Designing a minibinder for a Fusobacterium transcriptional regulator

The target is a helix-turn-helix transcriptional regulator from Fusobacterium, or possibly one domain of it.

Target sequence: MKGDLSKFLAIKRIENNENLFDMARKLDISIAYLSSIENGKREIPRDFFEKIKKNYNLNLSEEEKLKKIISYTKKIVIDMKELSEDRKDISLRYARKIQSLSEEKLRKLREILWEEENDDDFE

Starting binder, 93 residues: SMTKKESLVKMAKIITQTLADAGVPPIFAKEEMKKHFKEFMASEEGKELGLDREEARQFMKFVVRTLREKGLTLEVLADEEVLELVYEKFEAQ

Predicted starting complex, target first:
């Protein structure tokens, strides 16, 4: 979501008495690039988590929070070329409907997805 | 009854959220915060908070300074968790 990364970084700047230039310098990026990433105008680079962790002393909770923020801002691409026709159709309907599913239907979908993981008999 | 911290943070949240909702450009944020501070302190809601005007004014000045110096947006600054941290820095200076 727009704002989640911006809030995380704003808190870090406030905690460390830094301005935007100070943070950009520590991360070895331009102010404009940092601002663009923070405001959702550019994708978060692959090494961003590592750069933050290296330059700021994150506790475990902060690390998990940042990982989640980065993960949720990424696009997920389903490559349909190797999928059966039924799986292609389901994937397209999922992509169209995921944002509008009722809470009841979302709960059922979650049960199906977690059920398959719980039935793994390779132990 | 609200604490001094809670009252100041509530004031700052109302003002910053109003500016964020109105889409105030960053170059006008200081003037708009000053204007809305005066209006808030005169409002029934502002009077109910029982704020000391001079302390409230100093905190809002610190909020404006933080917005500029820490490179925040109004939307981020309107977040209660962020404003609580800003208040802690204000008290520590």
């Amino acid at each position: 979501m727009k704002g989640d990364l911006s809030k995380f970084l704003a808190i870090k700047r406030i905690e460390n008495n830094e301005n935007l230039f100070d943070m950009a310098r520590k991360l070895d990026i331009s102010i404009a690039y940092l601002s663009s990433i923070e405001n959702g105008k550019r994708e978060i680079p692959r090494d961003f988590f590592e750069k933050i962790k290296k330059n700021y002393n994150l506790n475990l909770s902060e690390e998990e929070k940042l990982k989640k923020i980065i993960s949720y801002t990424k696009k997920i691409v389903i490559d349909m070329k190797e999928l059966s026709e039924d799986r292609k159709d389901i994937s397209l309907r999922y992509a169209r409907k995921i944002q509008s599913l009722s809470e009841e239907k979302l709960r059922k979908l979650r049960e199906i997805l977690w059920e398959e993981e719980n039935d793994d008999d390779f132990e | 009854s609200m604490t001094k911290k809670e009252s100041l943070v509530k004031m700052a949240k109302i003002i910053t959220q109003t500016l964020a909702d109105a889409g105030v450009p960053p170059i006008f944020a200081k003037e708009e915060m000053k204007k809305h501070f005066k209006e808030f302190m005169a409002s029934e809601e502002g009077k109910e908070l029982g704020l000391d005007r001079e302390e409230a004014r100093q905190f809002m000045k610190f909020v404006v300074r933080t917005l500029r110096e820490k490179g925040l947006t109004l939307e981020v600054l309107a977040d209660e968790e962020v404003l609580e941290l800003v208040y802690e820095k204000f008290e520590a200076q």

The site comprises target Ser6, Lys7, Ala10, Ile11, Arg13, Ile14, Glu15 and Leu20 in helices, and Asn17, Glu18 and Asn19 in a loop. All structures are modeled, and every effect on binding is an estimate that no experiment has tested. Each candidate makes substitutions in the best design so far, initially the starting binder. Residues belong to the binder unless marked as the target's.

1. Problem: Should I prioritize p.Gly71Leu, p.Asp79Glu and p.Leu85Lys when choosing binders to make? Solution: No; predicted binding falls sharply. Originally, Gly71 hydrogen-bonds through its backbone to target Arg13, Asp79 forms a salt bridge with target Lys7, and Leu85 in helix 6 rests against target Ile11, Ile14 and Glu15. The candidate has no reliable placement. Putting a charge against two isoleucines is one plausible cause.

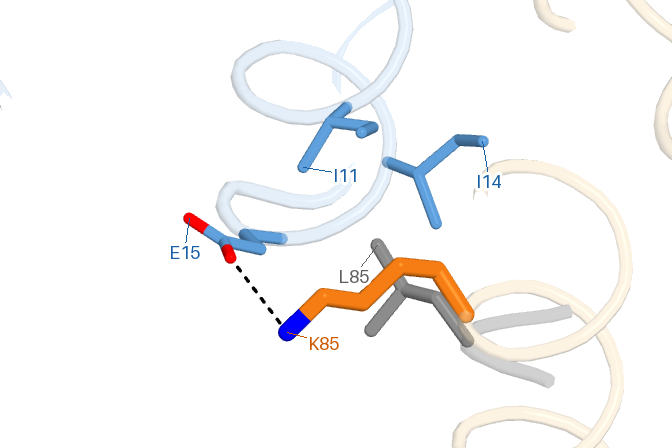
p.Leu85Lys beside target Ile11, Ile14 and Glu15, with the old side chain gray, the new orange and target residues blue. Dashes in these pictures mark polar contacts in a single prediction; some don't hold up in repeat predictions, and the text doesn't count them.

2. Problem: Do p.Lys70Tyr, p.Leu72Tyr and p.Thr73Ser reduce affinity? Solution: Yes, modeled affinity drops steeply. Lys70 in helix 4 lies against target Ile14 and Asn17; in the following loop, Leu72 meets target Ala10 and Thr73 grazes target Asn39. No convincing complex emerges. Tyrosine may be too bulky at 72, but its effect is not isolated.

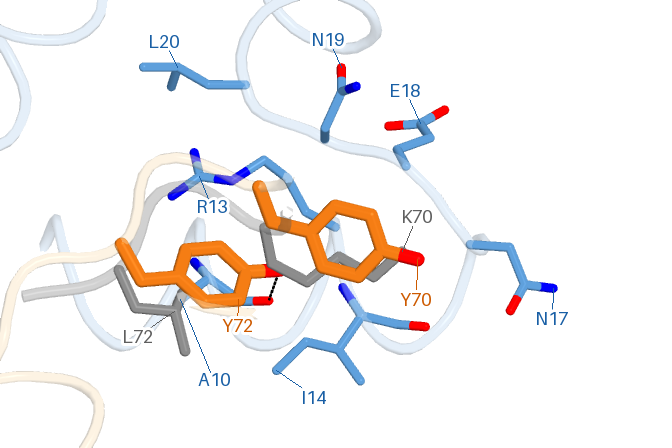
p.Lys70Tyr and p.Leu72Tyr near target Ala10, Arg13, Ile14 and Asn17.

3. Problem: Might a candidate with p.Lys70Trp and p.Asp79Trp bind more poorly? Solution: Yes, poorer binding is expected. Large rings replace the lysine that hydrogen-bonds to target Asn17 and the loop aspartate paired with target Lys7. Their contacts are uncertain, but tryptophan cannot supply that salt bridge.

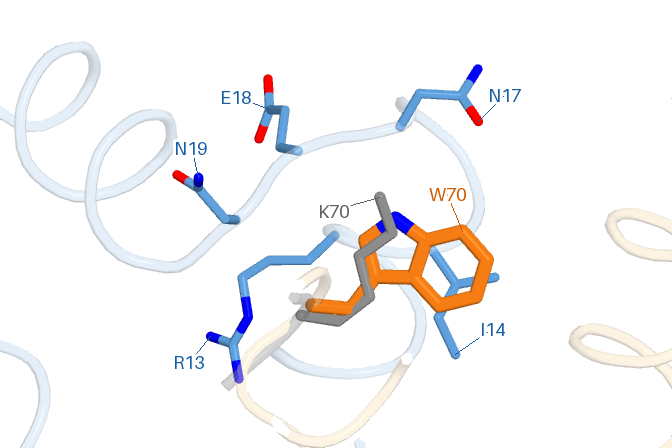
p.Lys70Trp near target Arg13, Ile14 and Asn17.

4. Problem: Do p.Lys70Glu, p.Leu85Phe and p.Lys89Glu leave binding unchanged? Solution: No, computed binding goes far down. All three original side chains touch target Ile14, and Lys89 in helix 6 also hydrogen-bonds to the backbone of target Glu15. The candidate docks unreliably, perhaps because glutamates cannot replace lysines as hydrogen-bond donors.

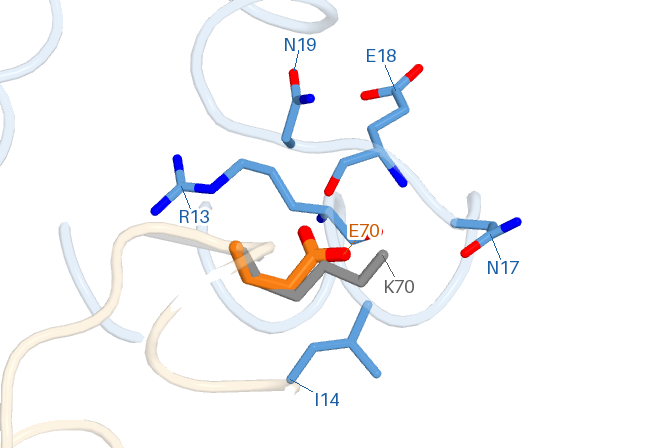
p.Lys70Glu, overlaid on the earlier pose, near target Arg13, Ile14 and Asn17.

5. Problem: Should I prioritize p.Lys70Arg with p.Glu84Arg? Solution: Yes; predicted binding rises greatly. Like lysine, Arg70 meets target Ile14 and Asn17 and bonds through its backbone to target Arg13. It also reaches target Glu18 and hydrogen-bonds to the backbone of target Asn17 and Glu18, while Lys89 gains a bond to target Asn17. Arginine's several donors plausibly suit this loop. Position 84 makes no lasting contact before or after, though its charge reversal could contribute. Both substitutions are carried forward.

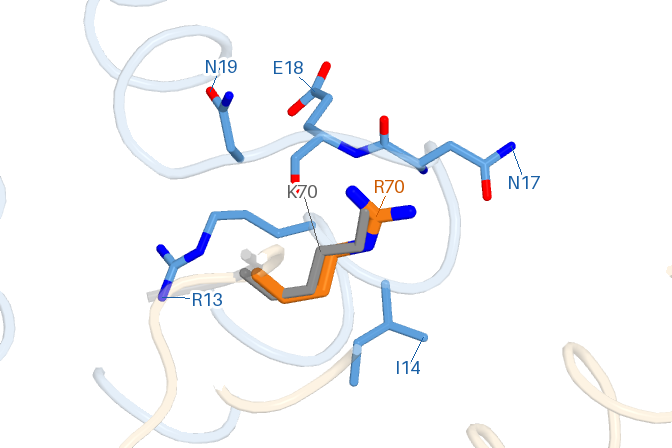
p.Lys70Arg near target Arg13, Ile14, Asn17 and Glu18.

6. Problem: Do p.Arg70Lys, p.Val82Phe and p.Lys89Trp reduce affinity? Solution: Yes, predicted affinity decreases greatly. Arg70's reach along the target loop is given up, and rings replace both Val82, which sits in helix 6 against target Lys7 and Ile11, and Lys89, which bonds to target Glu15 and Asn17. Crowding is possible, but there is no dependable pose to inspect.

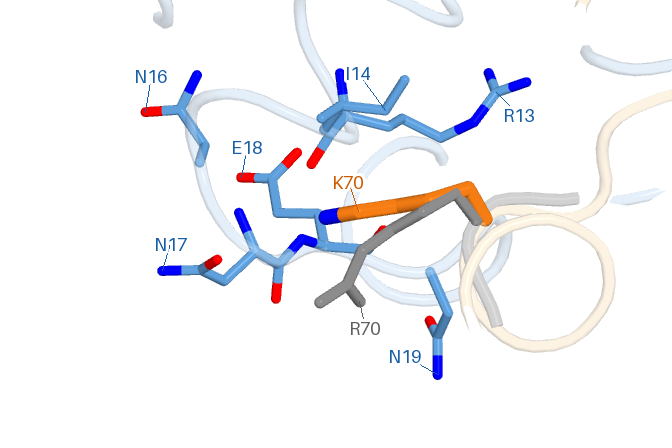
p.Arg70Lys, overlaid on the earlier pose, near target Ile14, Asn17 and Glu18.

7. Problem: Might p.Glu69Asp with p.Lys89Ser give poorer binding? Solution: Yes, much poorer binding is expected. Either acid at 69, in helix 4, only brushes target Glu18 and Asn19. Ser89 scarcely reaches target Ile14 and loses lysine's hydrogen bonds to target Asn17 and the Glu15 backbone. Shortening 89 is the likelier cause, despite a new bond from Arg70 to target Asn17.

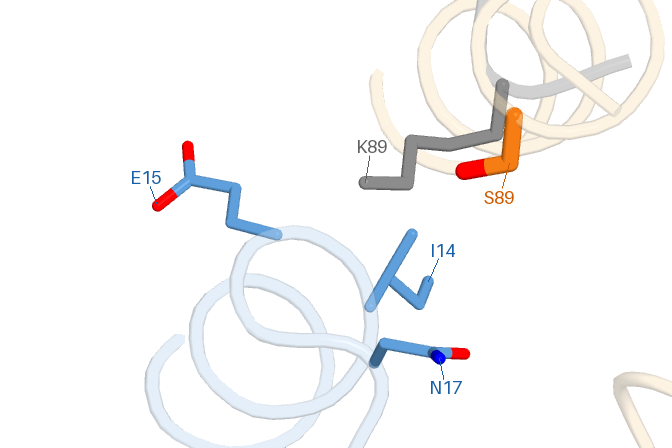
p.Lys89Ser near target Ile14, Glu15 and Asn17.

8. Problem: Do p.Arg70Lys and p.Val76Gln leave binding unchanged? Solution: No, modeled binding goes down sharply. Val76 in helix 5 touches target Ser6 and Lys7; glutamine instead meets target Ser6 and Ala10 and hydrogen-bonds to target Ser6 and Glu38. However, Lys70 lacks arginine's bonds to the target loop's backbone, Val82 leaves target Lys7, and Lys89 loses its bond to target Asn17. These losses apparently outweigh the gains.

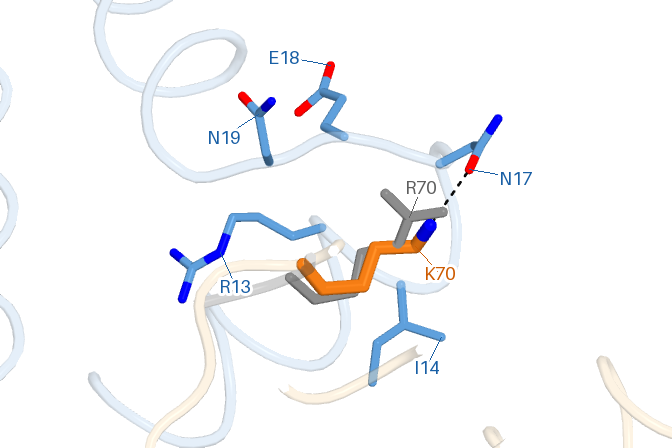
p.Arg70Lys near target Arg13, Ile14, Asn17 and Glu18.

9. Problem: Should I prioritize p.Arg70Glu with p.Lys89Val? Solution: No; predicted binding falls steeply. Both substitutions remove side chains that donate hydrogen bonds around target Asn17, and the binder's position becomes uncertain. Glu70 might also be repelled by target Glu18.

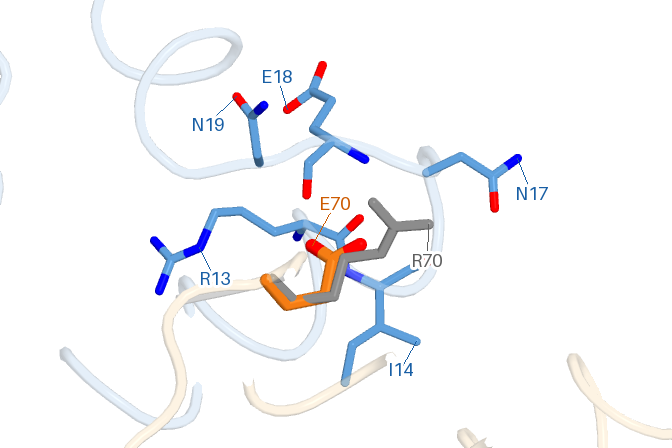
p.Arg70Glu, overlaid on the earlier pose, near target Ile14, Asn17 and Glu18.

10. Problem: Do p.Glu69Gln, p.Arg70Tyr and p.Val76His reduce affinity? Solution: No, modeled affinity increases. Gln69 remains peripheral. Tyr70 gives up arginine's bonds to the target loop but keeps the contacts with target Arg13, Ile14 and Asn17. His76 trades valine's contact with target Lys7 for target Ala10 and hydrogen-bonds to both the side chain and backbone of target Ser6. Packing shifts too: Leu72 replaces Thr66 against target Ile14, and Glu81 replaces Val82 against target Ile11. The two rings may fit well together, though neither earns separate credit, and similar bonds to target Ser6 do not rescue candidate 8. All three substitutions are carried forward.

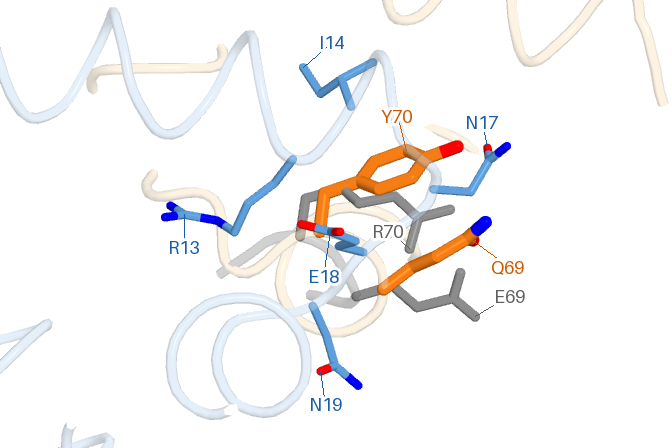
p.Arg70Tyr and p.Glu69Gln near target Ile14, Asn17, Glu18 and Asn19.

11. Problem: Might a candidate with p.Tyr70His and p.Glu81Val bind more poorly? Solution: Yes, far poorer binding is expected. His70 keeps tyrosine's contacts and adds a bond to the backbone of target Glu18. In helix 6, Val81 loses glutamate's salt bridge to target Lys7 and only skims target Lys7 and Ile11. His76 and Lys89 also lose hydrogen bonds, suggesting a looser fit across the site.

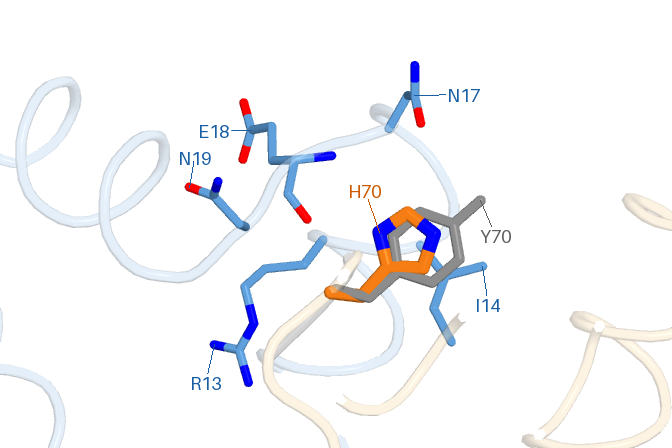
p.Tyr70His near target Arg13, Ile14, Asn17 and Glu18.

12. Problem: Do p.Val82Ser, p.Leu85Gln and p.Lys89Ser leave binding unchanged? Solution: No, computed binding drops greatly. The original residues form a stripe along helix 6, covering target Lys7, Ile11 and Ile14 respectively. No trustworthy pose remains, probably because the replacements offer less nonpolar surface and lack the reach for Lys89's hydrogen bonds.

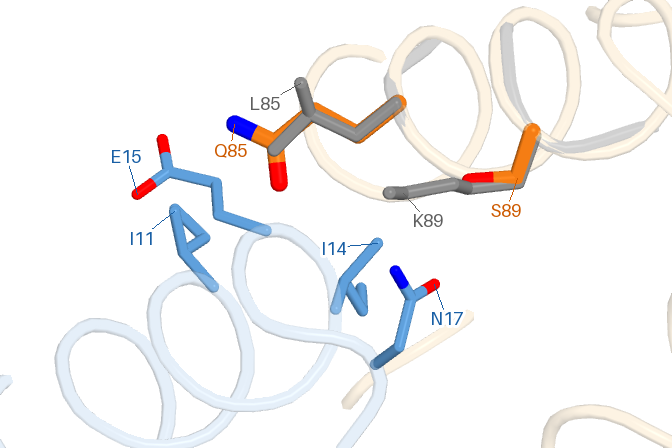
p.Lys89Ser and p.Leu85Gln, overlaid on the earlier pose, near target Ile11, Ile14 and Asn17.

13. Problem: Should I prioritize p.Gly71Asn, p.His76Ala and p.Val82Pro? Solution: No; predicted binding falls a long way. Asn71 adds contact with target Leu20, but Ala76 loses histidine's hydrogen bonds to target Ser6. Position 82 shifts from target Lys7 to Ile11, and Glu81's salt bridge moves from target Lys7 to target Lys65. Proline lacks a backbone hydrogen-bond donor and may also disturb helix 6.

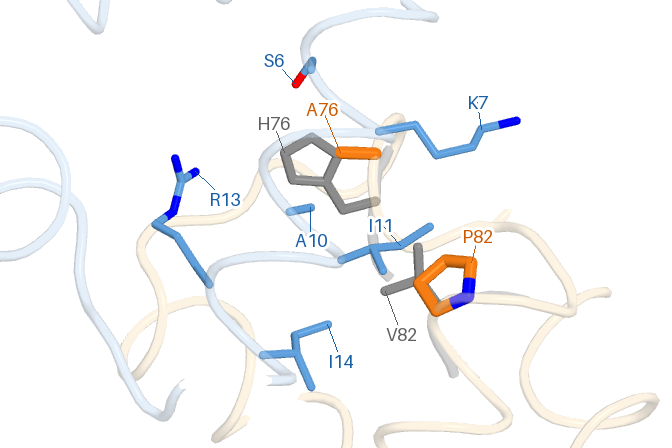
p.His76Ala and p.Val82Pro near target Ser6, Lys7, Ala10 and Ile11.

14. Problem: Do p.Gln69Leu, p.Tyr70Phe and p.Leu72Gln reduce affinity? Solution: Yes, predicted affinity decreases sharply. Gln69 hardly contacts the target, and phenylalanine preserves the ring at 70, so suspicion falls on making Leu72 polar where it covers target Ala10 and Ile14. Without a credible complex, this remains an inference.

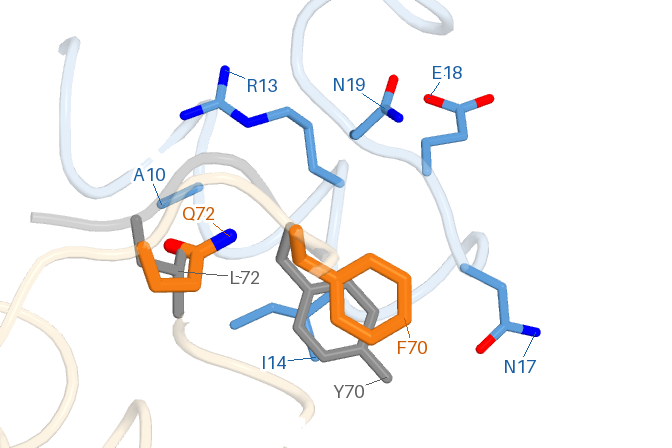
p.Tyr70Phe and p.Leu72Gln near target Ala10, Ile14 and Asn17.

15. Problem: Might p.Arg68Asn, p.Asp79Glu and p.Val86Met give poorer binding? Solution: Yes, much poorer binding is expected. Position 68 in helix 4 loses a glancing contact with target Asn19, Glu79 keeps the salt bridge to target Lys7, and Met86 in helix 6 settles against target Ile14, which valine only grazes. Gln69 and Tyr70 gain bonds to target Asn17 as Lys89 loses its own. His76 loses its bond to the target Ser6 backbone, and Val82 leaves target Lys7. These mixed changes do not readily explain so large a decline.

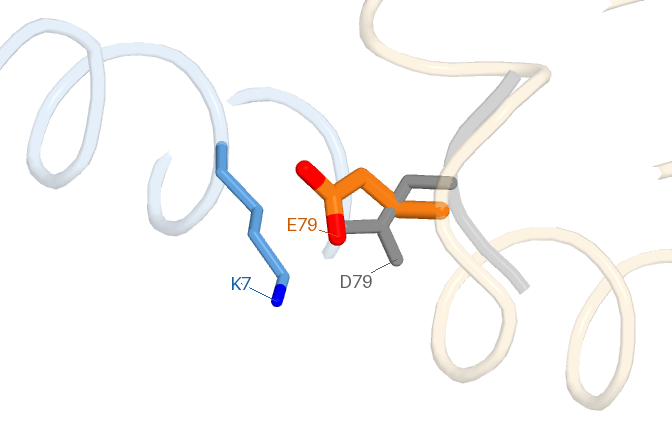
p.Asp79Glu near target Lys7.

16. Problem: Do p.His76Leu and p.Glu81Tyr leave binding unchanged? Solution: No, modeled binding goes down. Leu76 touches target Lys7 instead of bonding to target Ser6. Tyr81 still meets target Ile11 but cannot form the salt bridge to target Lys7. Packing alone seems an incomplete replacement for these polar interactions.

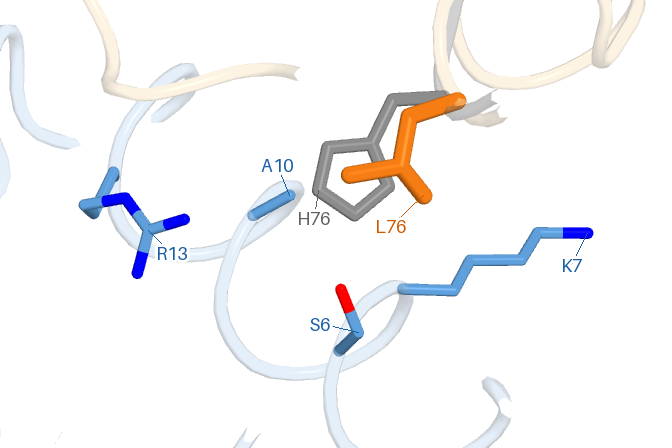
p.His76Leu near target Ser6, Lys7 and Ala10.

17. Problem: Should I prioritize p.Tyr70Trp, p.Leu72Glu and p.Val82Ile? Solution: No; predicted binding falls heavily. The substitutions enlarge the ring beside target Ile14 and Asn17, put a charge where Leu72 covers target Ala10 and Ile14, and add bulk beside target Lys7. The new contacts are unresolved, but burying glutamate would probably be costly.

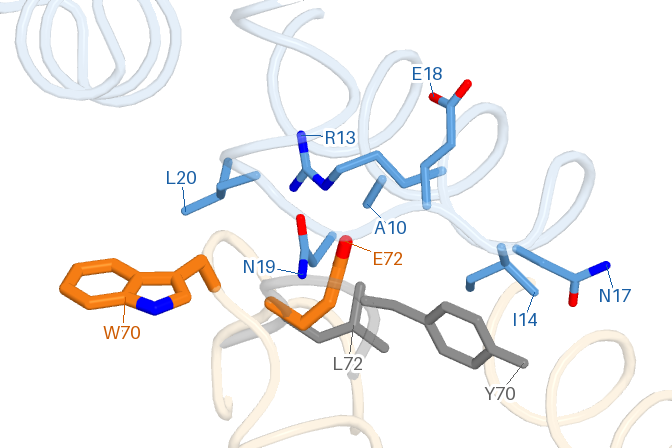
p.Tyr70Trp and p.Leu72Glu, overlaid on the earlier pose, near target Ala10, Ile14 and Asn17.

18. Problem: Do p.Tyr70Asp, p.His76Arg and p.Glu81Lys reduce affinity? Solution: Yes, computed affinity decreases greatly. The ring against target Ile14, the histidine bonded to target Ser6 and an acid paired with target Lys7 all disappear. The binder has no clear placement, and its new positive charges may repel target Lys7.

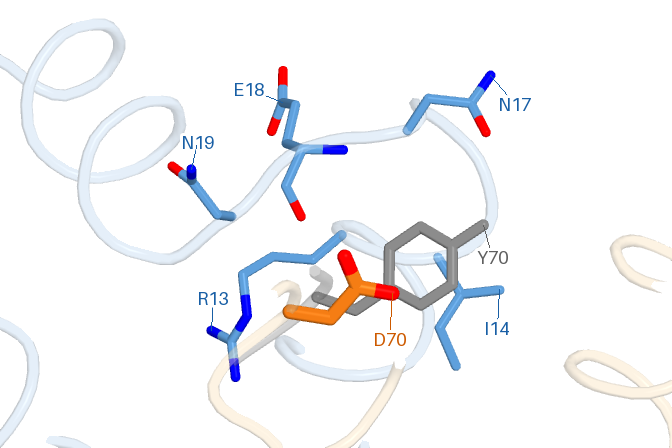
p.Tyr70Asp, overlaid on the earlier pose, near target Arg13, Ile14 and Asn17.

19. Problem: Might a candidate with p.Tyr70Arg and p.Leu85Glu bind more poorly? Solution: Yes, far poorer binding is expected. Tyr70 lies against target Ile14 and Asn17, and Leu85 against target Ile11; their replacements cannot be placed reliably. Since candidate 5 accommodates Arg70, a charge facing target Ile11 is the likelier cause, as in candidate 1.

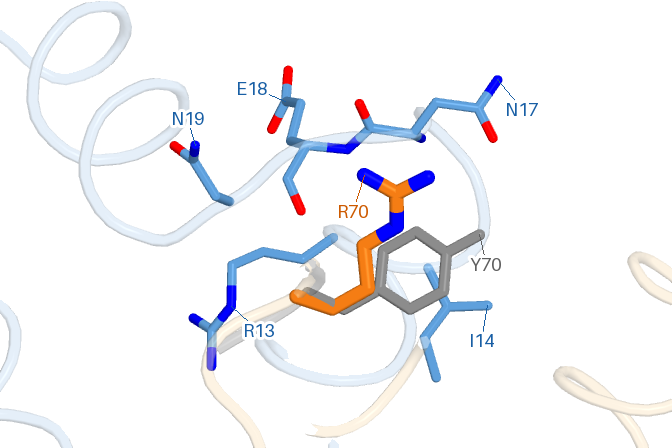
p.Tyr70Arg near target Arg13, Ile14 and Asn17.

The best design overall is candidate 10, which differs from the start by p.Glu69Gln, p.Lys70Tyr, p.Val76His and p.Glu84Arg. It is predicted to bind far better than the starting binder, with a confidently modeled interface.

Final sequence: SMTKKESLVKMAKIITQTLADAGVPPIFAKEEMKKHFKEFMASEEGKELGLDREEARQFMKFVVRTLRQYGLTLEHLADEEVLRLVYEKFEAQ

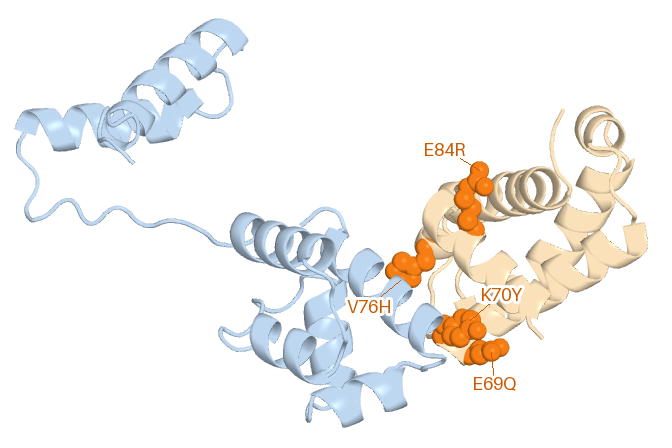
The final complex, with the target pale blue, the binder pale orange and side chains that differ from the start as orange spheres.

Because every candidate combines substitutions, the preferences of single positions are inferred. The predictions favor a nonpolar center, with Leu72 on target Ala10 and Ile14, Leu85 on target Ile11, and compact Val82 against target Lys7. At one end, they favor His76 hydrogen-bonding to target Ser6, and the acids Asp79 and Glu81 pairing with target Lys7. At the other, they favor a long donor, Lys89, reaching target Ile14 and Asn17. Position 70 suits arginine, or tyrosine when accompanied by Gln69 and His76, while its backbone and that of Gly71 bond to target Arg13.

The predictions argue against polar or charged residues at 72 and 85, acids at 70, removing the acids at 79 or 81, and replacing Lys89. They also disfavor gaining peripheral hydrogen bonds at the expense of these established contacts.